The target was a GST C-terminal domain-containing protein from Paramecium.

Target sequence: MELFLSTDLNSQFLTLLTHYTRLVSTGRVKLVVLSNQALKLNEEGIIKIPSIPSLVTEDAQILTNVFSIAQYLTNISFTERILIGADNQTLGQVLQVFEAQRKIQGEELVEAFLKHLESRVFFVTNHVTLADLFLYIHTYDVVSTWNDEQKAGKYVHFFRWFKQVQALPQIAEINRTLGRVDVKPASPFVDIQSIGKQKKQK

Starting minibinder sequence: SELERLIDELEENYKKMSRKEVKKLAKRIAKVIKESGFKNKKLIKAFEKLLKLFEKEPKSQDYVGTMIYIAKRILELL

The two are predicted to dock like this:
């Protein structure tokens, strides 16, 4: 079964998911990763490439929606009940992150869920779901730019959640594969009062 | 075919091969494609462009994946 990917965030999420579910390590899914040059050549009409992302199933069916692909992958790996849930409330909350990302990205996406994560260990339940994996990937670039005041101040609960997801063994492995470094915790010498005033003084 | 065998060798091993070994194998694939009489010069140039980018840029494994994809499309069109 082939999964066609590039360097975009949805492709990075699906790379993470196929490793998290062991579909790559067991040989059930083959990743076909194409460069931005392949995208340019396709736009110029020089080559034809599949939609990115897309999954070609064993029955030659083509899935092109990131959530539809993710749902299929969780189904064939017997992880759907855990990662999407067994009830409509859990499914609805997972879908809400995917729908938000279609409309907003980066910093806006962080702001949209900042309050939601103030009181939660994981996004939906007491364990990892697709919402956590997807939101982690789509917010990594923003979080990676944060200074110590941001990590310990306004964004402290978002960053706590982010670190918990990042600490999962599968994510540490995938960050290395994607050429990413782990986002470091705030320095232990950060003054909480200075962060409350949002001062950036050494 | 020789082309098919070389493409399979690159695809199976490129993550474990040195940069020099990958370059040598990709150049051999390009030579076999040209000698095959394949007519679509745009595809051949696309493959060669990716090989040049791979030679000059760090962290170039996605160029190798793209070269393999193009070479497979050429093989299908032969």
């Amino acid at each position: 079964m082939e999964l066609f990917l590039s360097t975009d965030l949805n492709s990075q999420f699906l790379t993470l998911l196929t490793h998290y579910t062991r579909l790559v390590s067991t040989g059930r899914v083959k990743l076909v990763v194409l460069s931005n040059q392949a995208l340019k050549l396709n736009e110029e009409g020089i080559i034809k490439i599949p939609s990115i992302p897309s999954l070609v199933t064993e029955d030659a069916q083509i899935l092109t929606n990131v959530f539809s692909i993710a749902q299929y992958l969780t189904n064939i790996s017997f992880t759907e009940r855990i990662l999407i849930g067994a009830d409509n409330q859990t499914l609805g909350q997972v879908l809400q992150v995917f729908e938000a990302q279609r409309k907003i990205q980066g910093e806006e996406l962080v702001e949209a869920f900042l309050k939601h994560l103030e009181s939660r260990v994981f996004f939906v339940t007491n364990h990892v779901t697709l919402a956590d994996l997807f939101l982690y990937i789509h917010t990594y670039d923003v979080v990676s730019t944060w200074n110590d005041e941001q990590k310990a101040g306004k964004y402290v609960h978002f960053f706590r959640w982010f670190k918990q997801v990042q600490a999962l063994p599968q994510i540490a492995e995938i960050n290395r594969t994607l050429g990413r470094v782990d986002v470091k915790p705030a320095s232990p010498f950060v003054d909480i009062q200075s962060i409350g005033k949002q001062k950036k003084q050494k | 075919s020789e082309l098919e065998r070389l493409i399979d060798e690159l695809e199976e091993n490129y993550k474990k091969m040195s940069r020099k070994e990958v370059k040598k194998l990709a150049k051999r694939i390009a030579k076999v494609i040209k000698e095959s009489g394949f007519k679509n010069k745009k595809l051949i140039k696309a493959f060669e462009k990716l090989l040049k980018l791979f030679e000059k840029e760090p962290k170039s494994q996605d160029y190798v994946g793209t070269m393999i994809y193009i070479a497979k499309r050429i093989l299908e069109l032969l």

All structures and binding outcomes were predicted by computation, and none was measured experimentally.

## Trial 1: Ala46Met

Ala46Met enlarged a residue on binder helix 3 that rested against target Leu41. The variant ranked far worse than the starting design, which remained the baseline. No reliable binding arrangement was predicted, possibly because the space beside Leu41 was too shallow for methionine.

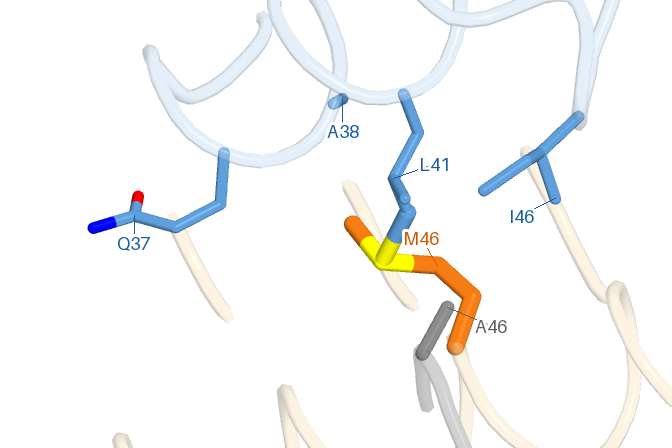
Ala46Met near target Gln37, Leu41 and Ile46, with the old side chain in gray, the new one in orange and target residues in blue. The close-ups each come from a single predicted structure, whose polar contacts are dashed; the description keeps to bonds found in a majority of the models.

## Trial 2: Asp62Thr and Thr66Tyr

Asp62Thr and Thr66Tyr altered binder helix 4. Asp62 had touched target Ser35, while Thr66 had hydrogen-bonded to that serine's backbone and side chain and contacted target Ala38. The calculation strongly disfavored the pair and could not place the binder with confidence. A bulky tyrosine probably could not reproduce threonine's close hydrogen bonds, although either substitution may have been responsible.

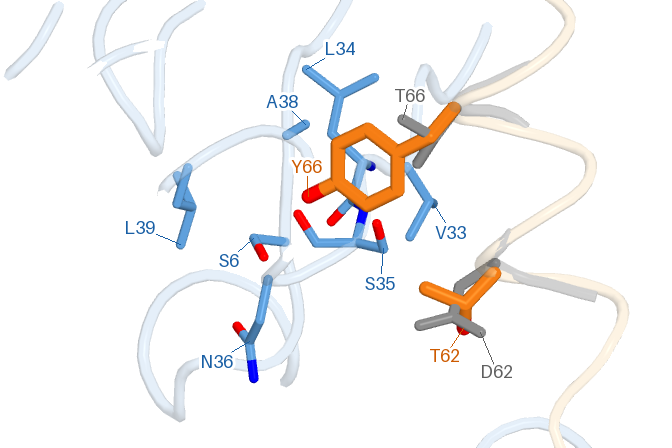
Asp62Thr and Thr66Tyr, overlaid on the baseline pose, near target Val33, Ser35 and Ala38.

## Trial 3: Tyr63Trp

Tyr63Trp put a larger aromatic group where binder helix 4 met target Ser35. The ranking was essentially unchanged, and the substitution was not kept. Tryptophan touched Ser35 and also target Gln37. Binder Gln61 gained contact with Ser35 and a hydrogen bond to the backbone of target Asn36, but binder Asp62 left Ser35, and binder Lys49 approached the like-charged target Lys40. These gains and losses may have cancelled.

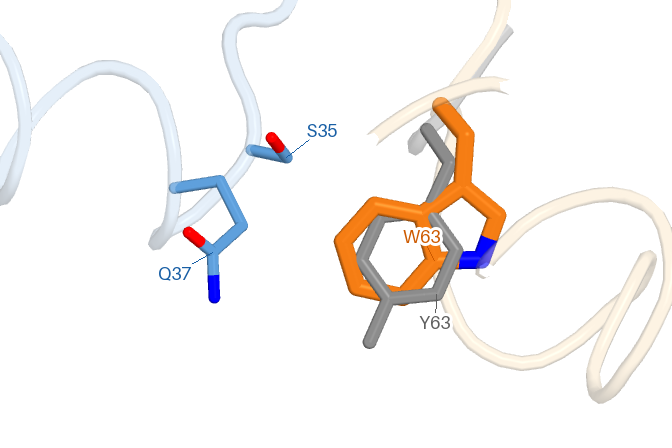
Tyr63Trp beside target Ser35 and Gln37.

## Trial 4: Asp62Glu

Asp62Glu lengthened an acidic binder side chain that had contacted only target Ser35. Predicted affinity rose sharply, and the variant became the baseline. Glu62 kept that contact and extended to target Thr7 and Val33, while binder Lys49 gained a hydrogen bond to target Gln37. Because the charge was the same, the benefit likely came from the reach of the extra methylene group.

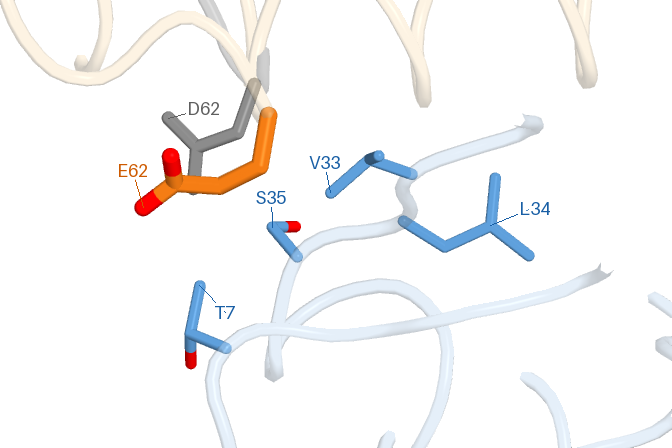
Asp62Glu with target Thr7, Val33, Leu34 and Ser35.

## Trial 5: Leu43Ala

Leu43Ala shortened a residue on binder helix 3 that lay against target Ile46 and Ile47 in the new baseline. It ranked far worse and was discarded. The complex could no longer be modelled reliably, suggesting that this hydrophobic target loop needed a substantial nonpolar side chain opposite it.

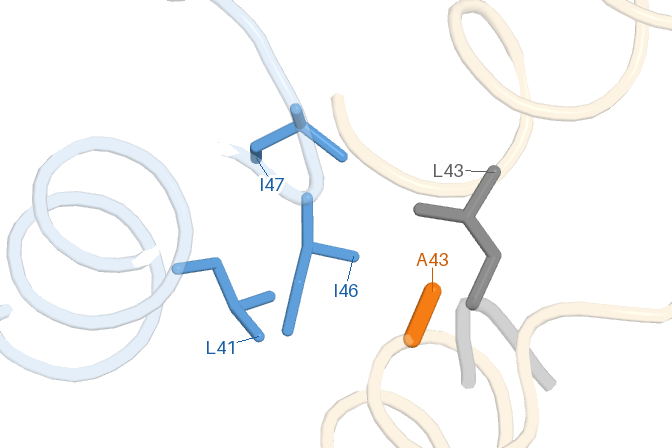
Leu43Ala facing target Leu41, Ile46 and Ile47.

## Trial 6: Leu43Met

Leu43Met replaced the same binder leucine, next to target Ile46 and Ile47, with an unbranched side chain. The calculation favored the change, which joined Glu62 in the baseline. Met43 contacted only Ile47, so broader contact did not explain the gain. Its flexibility may have allowed a better fit while preserving nonpolar character.

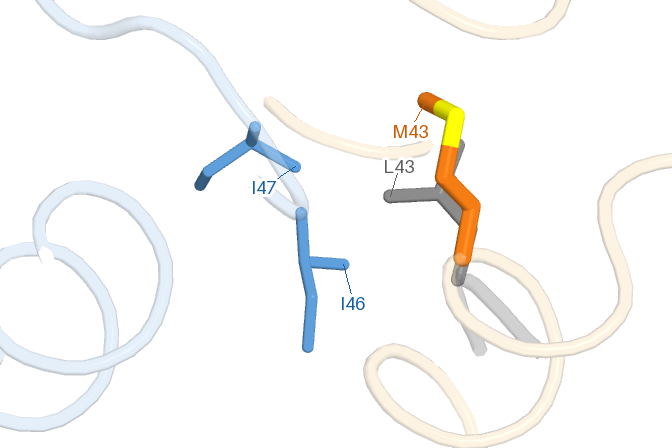
Leu43Met beside target Ile46 and Ile47.

## Trial 7: Glu11Tyr

Glu11Tyr removed a charge from binder helix 1, where the glutamate had lain along target Lys30 and formed a salt bridge with it. Predicted affinity fell steeply, so Glu11 stayed. Tyr11 touched target Glu2, Lys30 and Val32 and hydrogen-bonded to Glu2. Binder Glu12 took over the salt bridge, and binder Lys72 no longer sat near Lys30. These apparently helpful changes did not explain the fall, though the original charge pair may have been better placed.

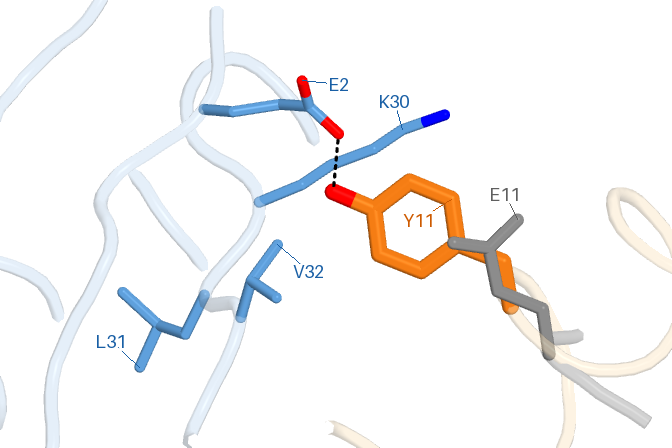
Glu11Tyr among target Glu2, Lys30 and Val32.

## Trial 8: Tyr69Met and Lys72Gln

Tyr69Met was combined with Lys72Gln on binder helix 4. Tyr69 had nestled among target Leu34, Ile47, Ile49 and Pro50 and hydrogen-bonded to the backbone of target Lys48, whereas Lys72 had faced the positive charge of target Lys30. The pair ranked far worse and was dropped. Its binding mode was uncertain. Losing the ring and hydroxyl plausibly outweighed any relief of repulsion, but the two effects were not separated.

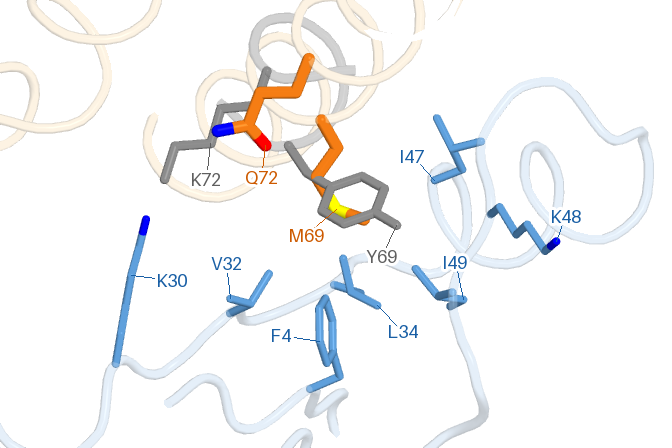
Tyr69Met and Lys72Gln with target Lys30, Leu34, Ile47, Lys48 and Ile49.

## Trial 9: Lys49Val and Ile70Met

Lys49Val changed a binder residue that by now only grazed target Gln37, and Ile70Met changed one that leaned on target Ile47. Together they were strongly disfavored, and neither was retained. Val49 made no consistent target contact, while Met70 still met Ile47. Binder Glu62 lost target Thr7, and binder Tyr69 lost Ile47. The cost may therefore have been indirect, and it could not be assigned to one substitution.

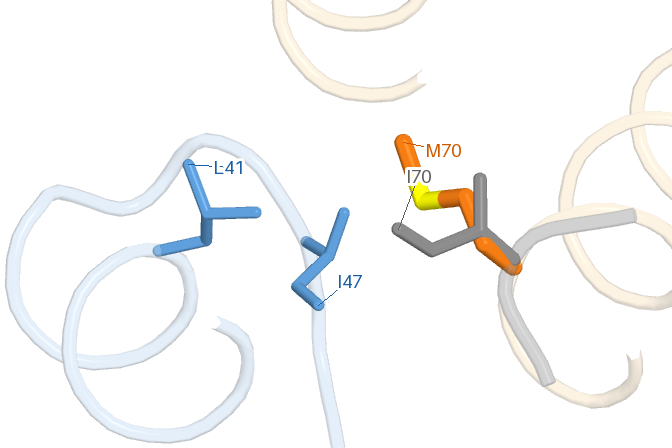
Ile70Met near target Leu41 and Ile47.

## Trial 10: Ala46Arg

Ala46Arg introduced a long, charged side chain where the binder's alanine touched target Leu41. This variant ranked far below the baseline and was set aside. As with methionine at this position, no dependable complex emerged. The shared result for a nonpolar and a charged replacement pointed to size as the likely problem.

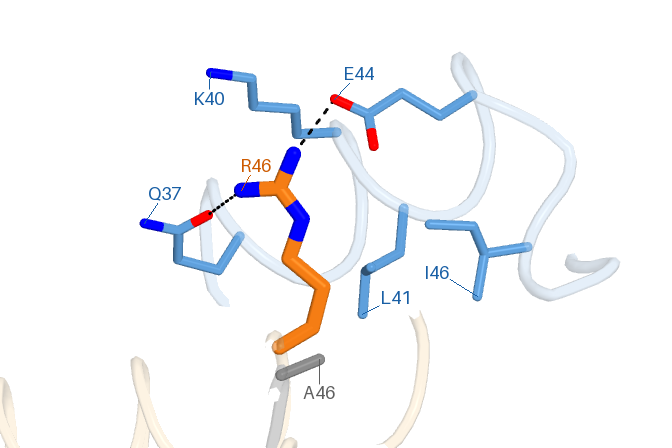
Ala46Arg with target Lys40, Leu41, Glu44 and Ile46.

## Trial 11: Gly65Phe and Ile70Thr

Gly65Phe added a ring where binder helix 4 skimmed target Val33 and Leu34, and Ile70Thr made a neighbor of target Ile47 smaller and more polar. Predicted affinity dropped greatly, leaving the baseline unchanged. The binder's placement was unresolved. Crowding by the rigid ring, weaker nonpolar packing at position 70, or both could have accounted for this.

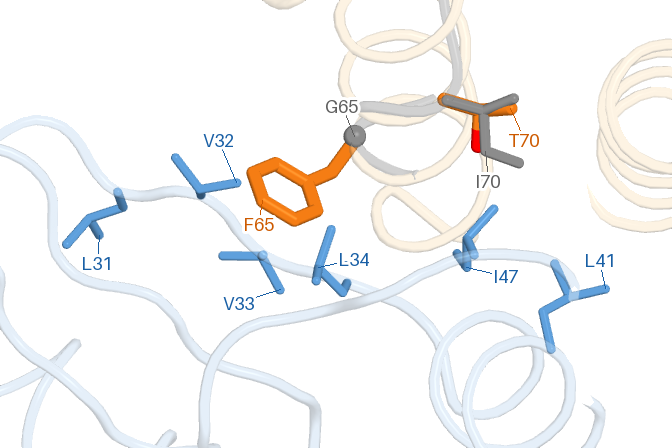
Gly65Phe and Ile70Thr, superimposed on the baseline pose, near target Val33, Leu34 and Ile47.

## Trial 12: Tyr69Leu

Tyr69Leu exchanged the binder tyrosine that contacted target Leu34, Ile47, Ile49 and Pro50 and bonded to the Lys48 backbone. The calculation heavily disfavored it, and tyrosine was kept. Leu69 reached only Ile47, and the binder shifted. Its Met43 and Ala46 moved from target Ile47 and Leu41, respectively, to target Ile46, and its Tyr63 replaced Leu50 against target Gln37. Hydrophobicity alone seemed insufficient here without tyrosine's length and hydrogen bond.

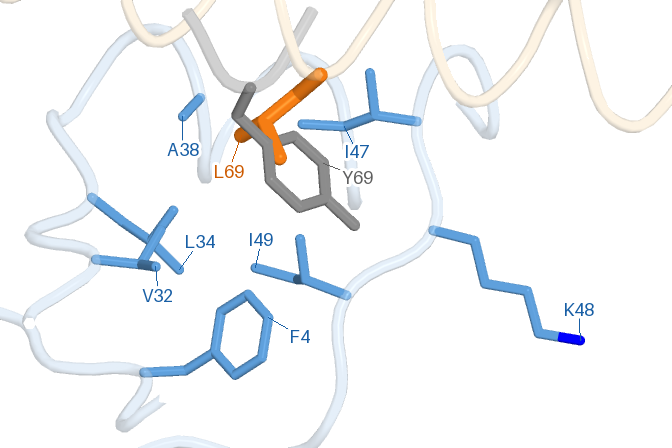
Tyr69Leu among target Leu34, Ile47, Lys48 and Ile49.

## Trial 13: Leu50Asn and Thr66Ala

Leu50Asn altered a binder contact with target Gln37, while Thr66Ala trimmed the binder residue that hydrogen-bonded to target Ser35 and touched Ala38. The result was a far worse ranking, and both were rejected. No trustworthy bound structure was obtained. Alanine's lack of a hydroxyl offered one explanation, although the short, polar asparagine may also have contributed.

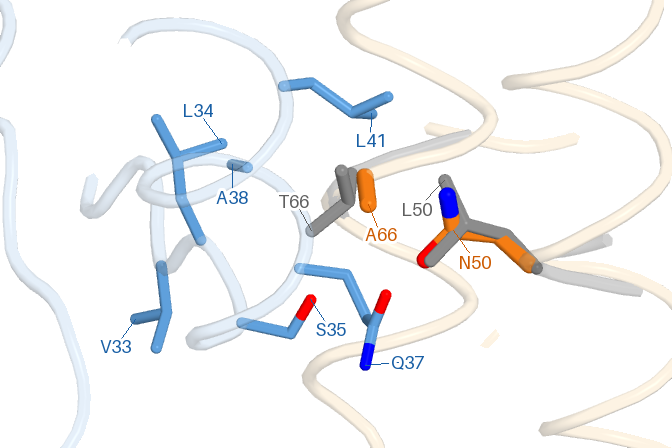
Leu50Asn and Thr66Ala, overlaid on the baseline pose, near target Ser35, Gln37 and Ala38.

## Trial 14: Leu50His and Gly65Met

Leu50His replaced the binder leucine next to target Gln37, and Gly65Met added a side chain where the binder brushed target Val33 and Leu34. Predicted affinity rose, and both substitutions entered the baseline. His50 hydrogen-bonded to target Ser35, and Met65 lay across target Val32 and Val33. Binder Thr66 kept its bond to the Ser35 backbone but lost its other Ser35 bond and its Ala38 contact, while binder Tyr69 lost target Ile47. A new partner for the serine and nonpolar cover for the strand probably outweighed those losses, though neither substitution was tested alone.

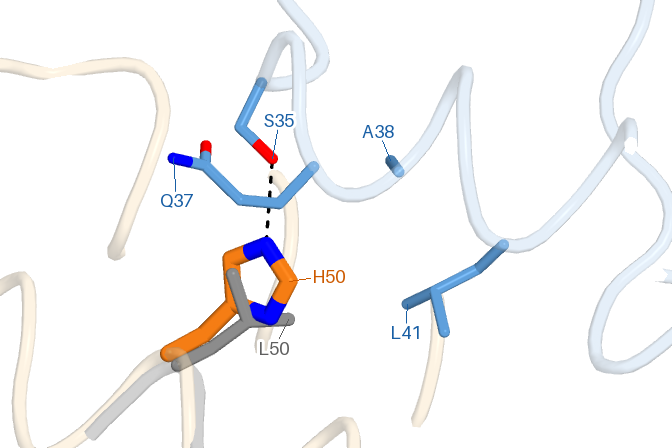
Leu50His with target Ser35, Gln37, Ala38 and Leu41.

## Trial 15: Met65Tyr

Met65Tyr placed an aromatic ring at the binder position now covering target Val32 and Val33. It ranked far worse, so methionine remained. Tyr65 made only glancing contact with target Leu31, Val33 and Leu34. A stiff ring apparently could not settle along the strand as methionine did, consistent with the earlier pair containing Gly65Phe.

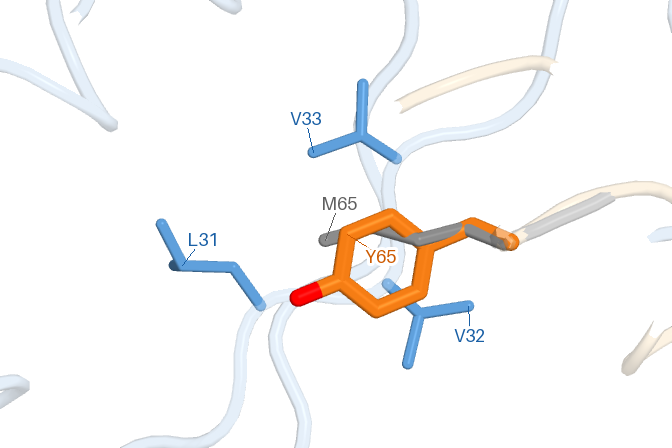
Met65Tyr beside target Leu31, Val32 and Val33.

## Trial 16: Ile70Lys

Ile70Lys put a charge at a binder position that had only marginal contact with target Ile47 in this baseline. Predicted affinity fell by a large margin, and the substitution was not adopted. The calculation gave no well-defined complex. Lysine may have been costly in these nonpolar surroundings, or isoleucine may have supported the binder's own fold.

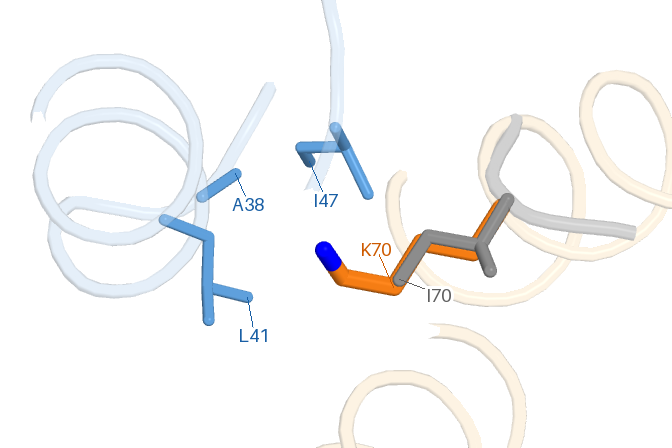
Ile70Lys, superimposed on the baseline pose, near target Ala38, Leu41 and Ile47.

## The final design and what the predictions favored

The best design carried Leu43Met, Leu50His, Asp62Glu and Gly65Met. It ranked far better than the start, and its interface was predicted with confidence.

Final sequence: SELERLIDELEENYKKMSRKEVKKLAKRIAKVIKESGFKNKKMIKAFEKHLKLFEKEPKSQEYVMTMIYIAKRILELL

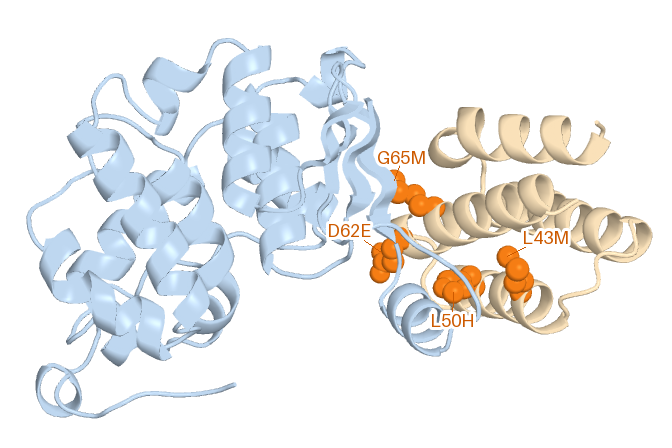
The whole final complex, with the target in pale blue, the binder in pale orange and side chains that differ from the start as orange spheres.

The predictions favored an interface carried mainly by binder helices 3 and 4. On helix 4, they preferred tyrosine at 69, set against target Leu34, Ile49 and Pro50 and bonded to the Lys48 backbone. They also preferred glutamate at 62, long enough to reach target Thr7 and Val33, and flexible, nonpolar methionine at 65 over target Val32 and Val33. On helix 3, methionine at 43 suited target Ile47, and a small alanine at 46 suited target Leu41. Binder His50 and Thr66 supplied hydrogen bonds to target Ser35, although both positions were varied only in pairs. From helix 1, acidic Glu11 complemented target Lys30.

The calculation disfavored long side chains at binder position 46, truncation at 43, tyrosine at 11 or 65, and loss of the tyrosine at 69. Every variant that replaced binder Thr66 or Ile70 also ranked far worse, though only Ile70Lys was tested alone. Additional contacts did not by themselves raise predicted affinity, which appeared to depend on matching each side chain's length, flexibility and polarity to its site.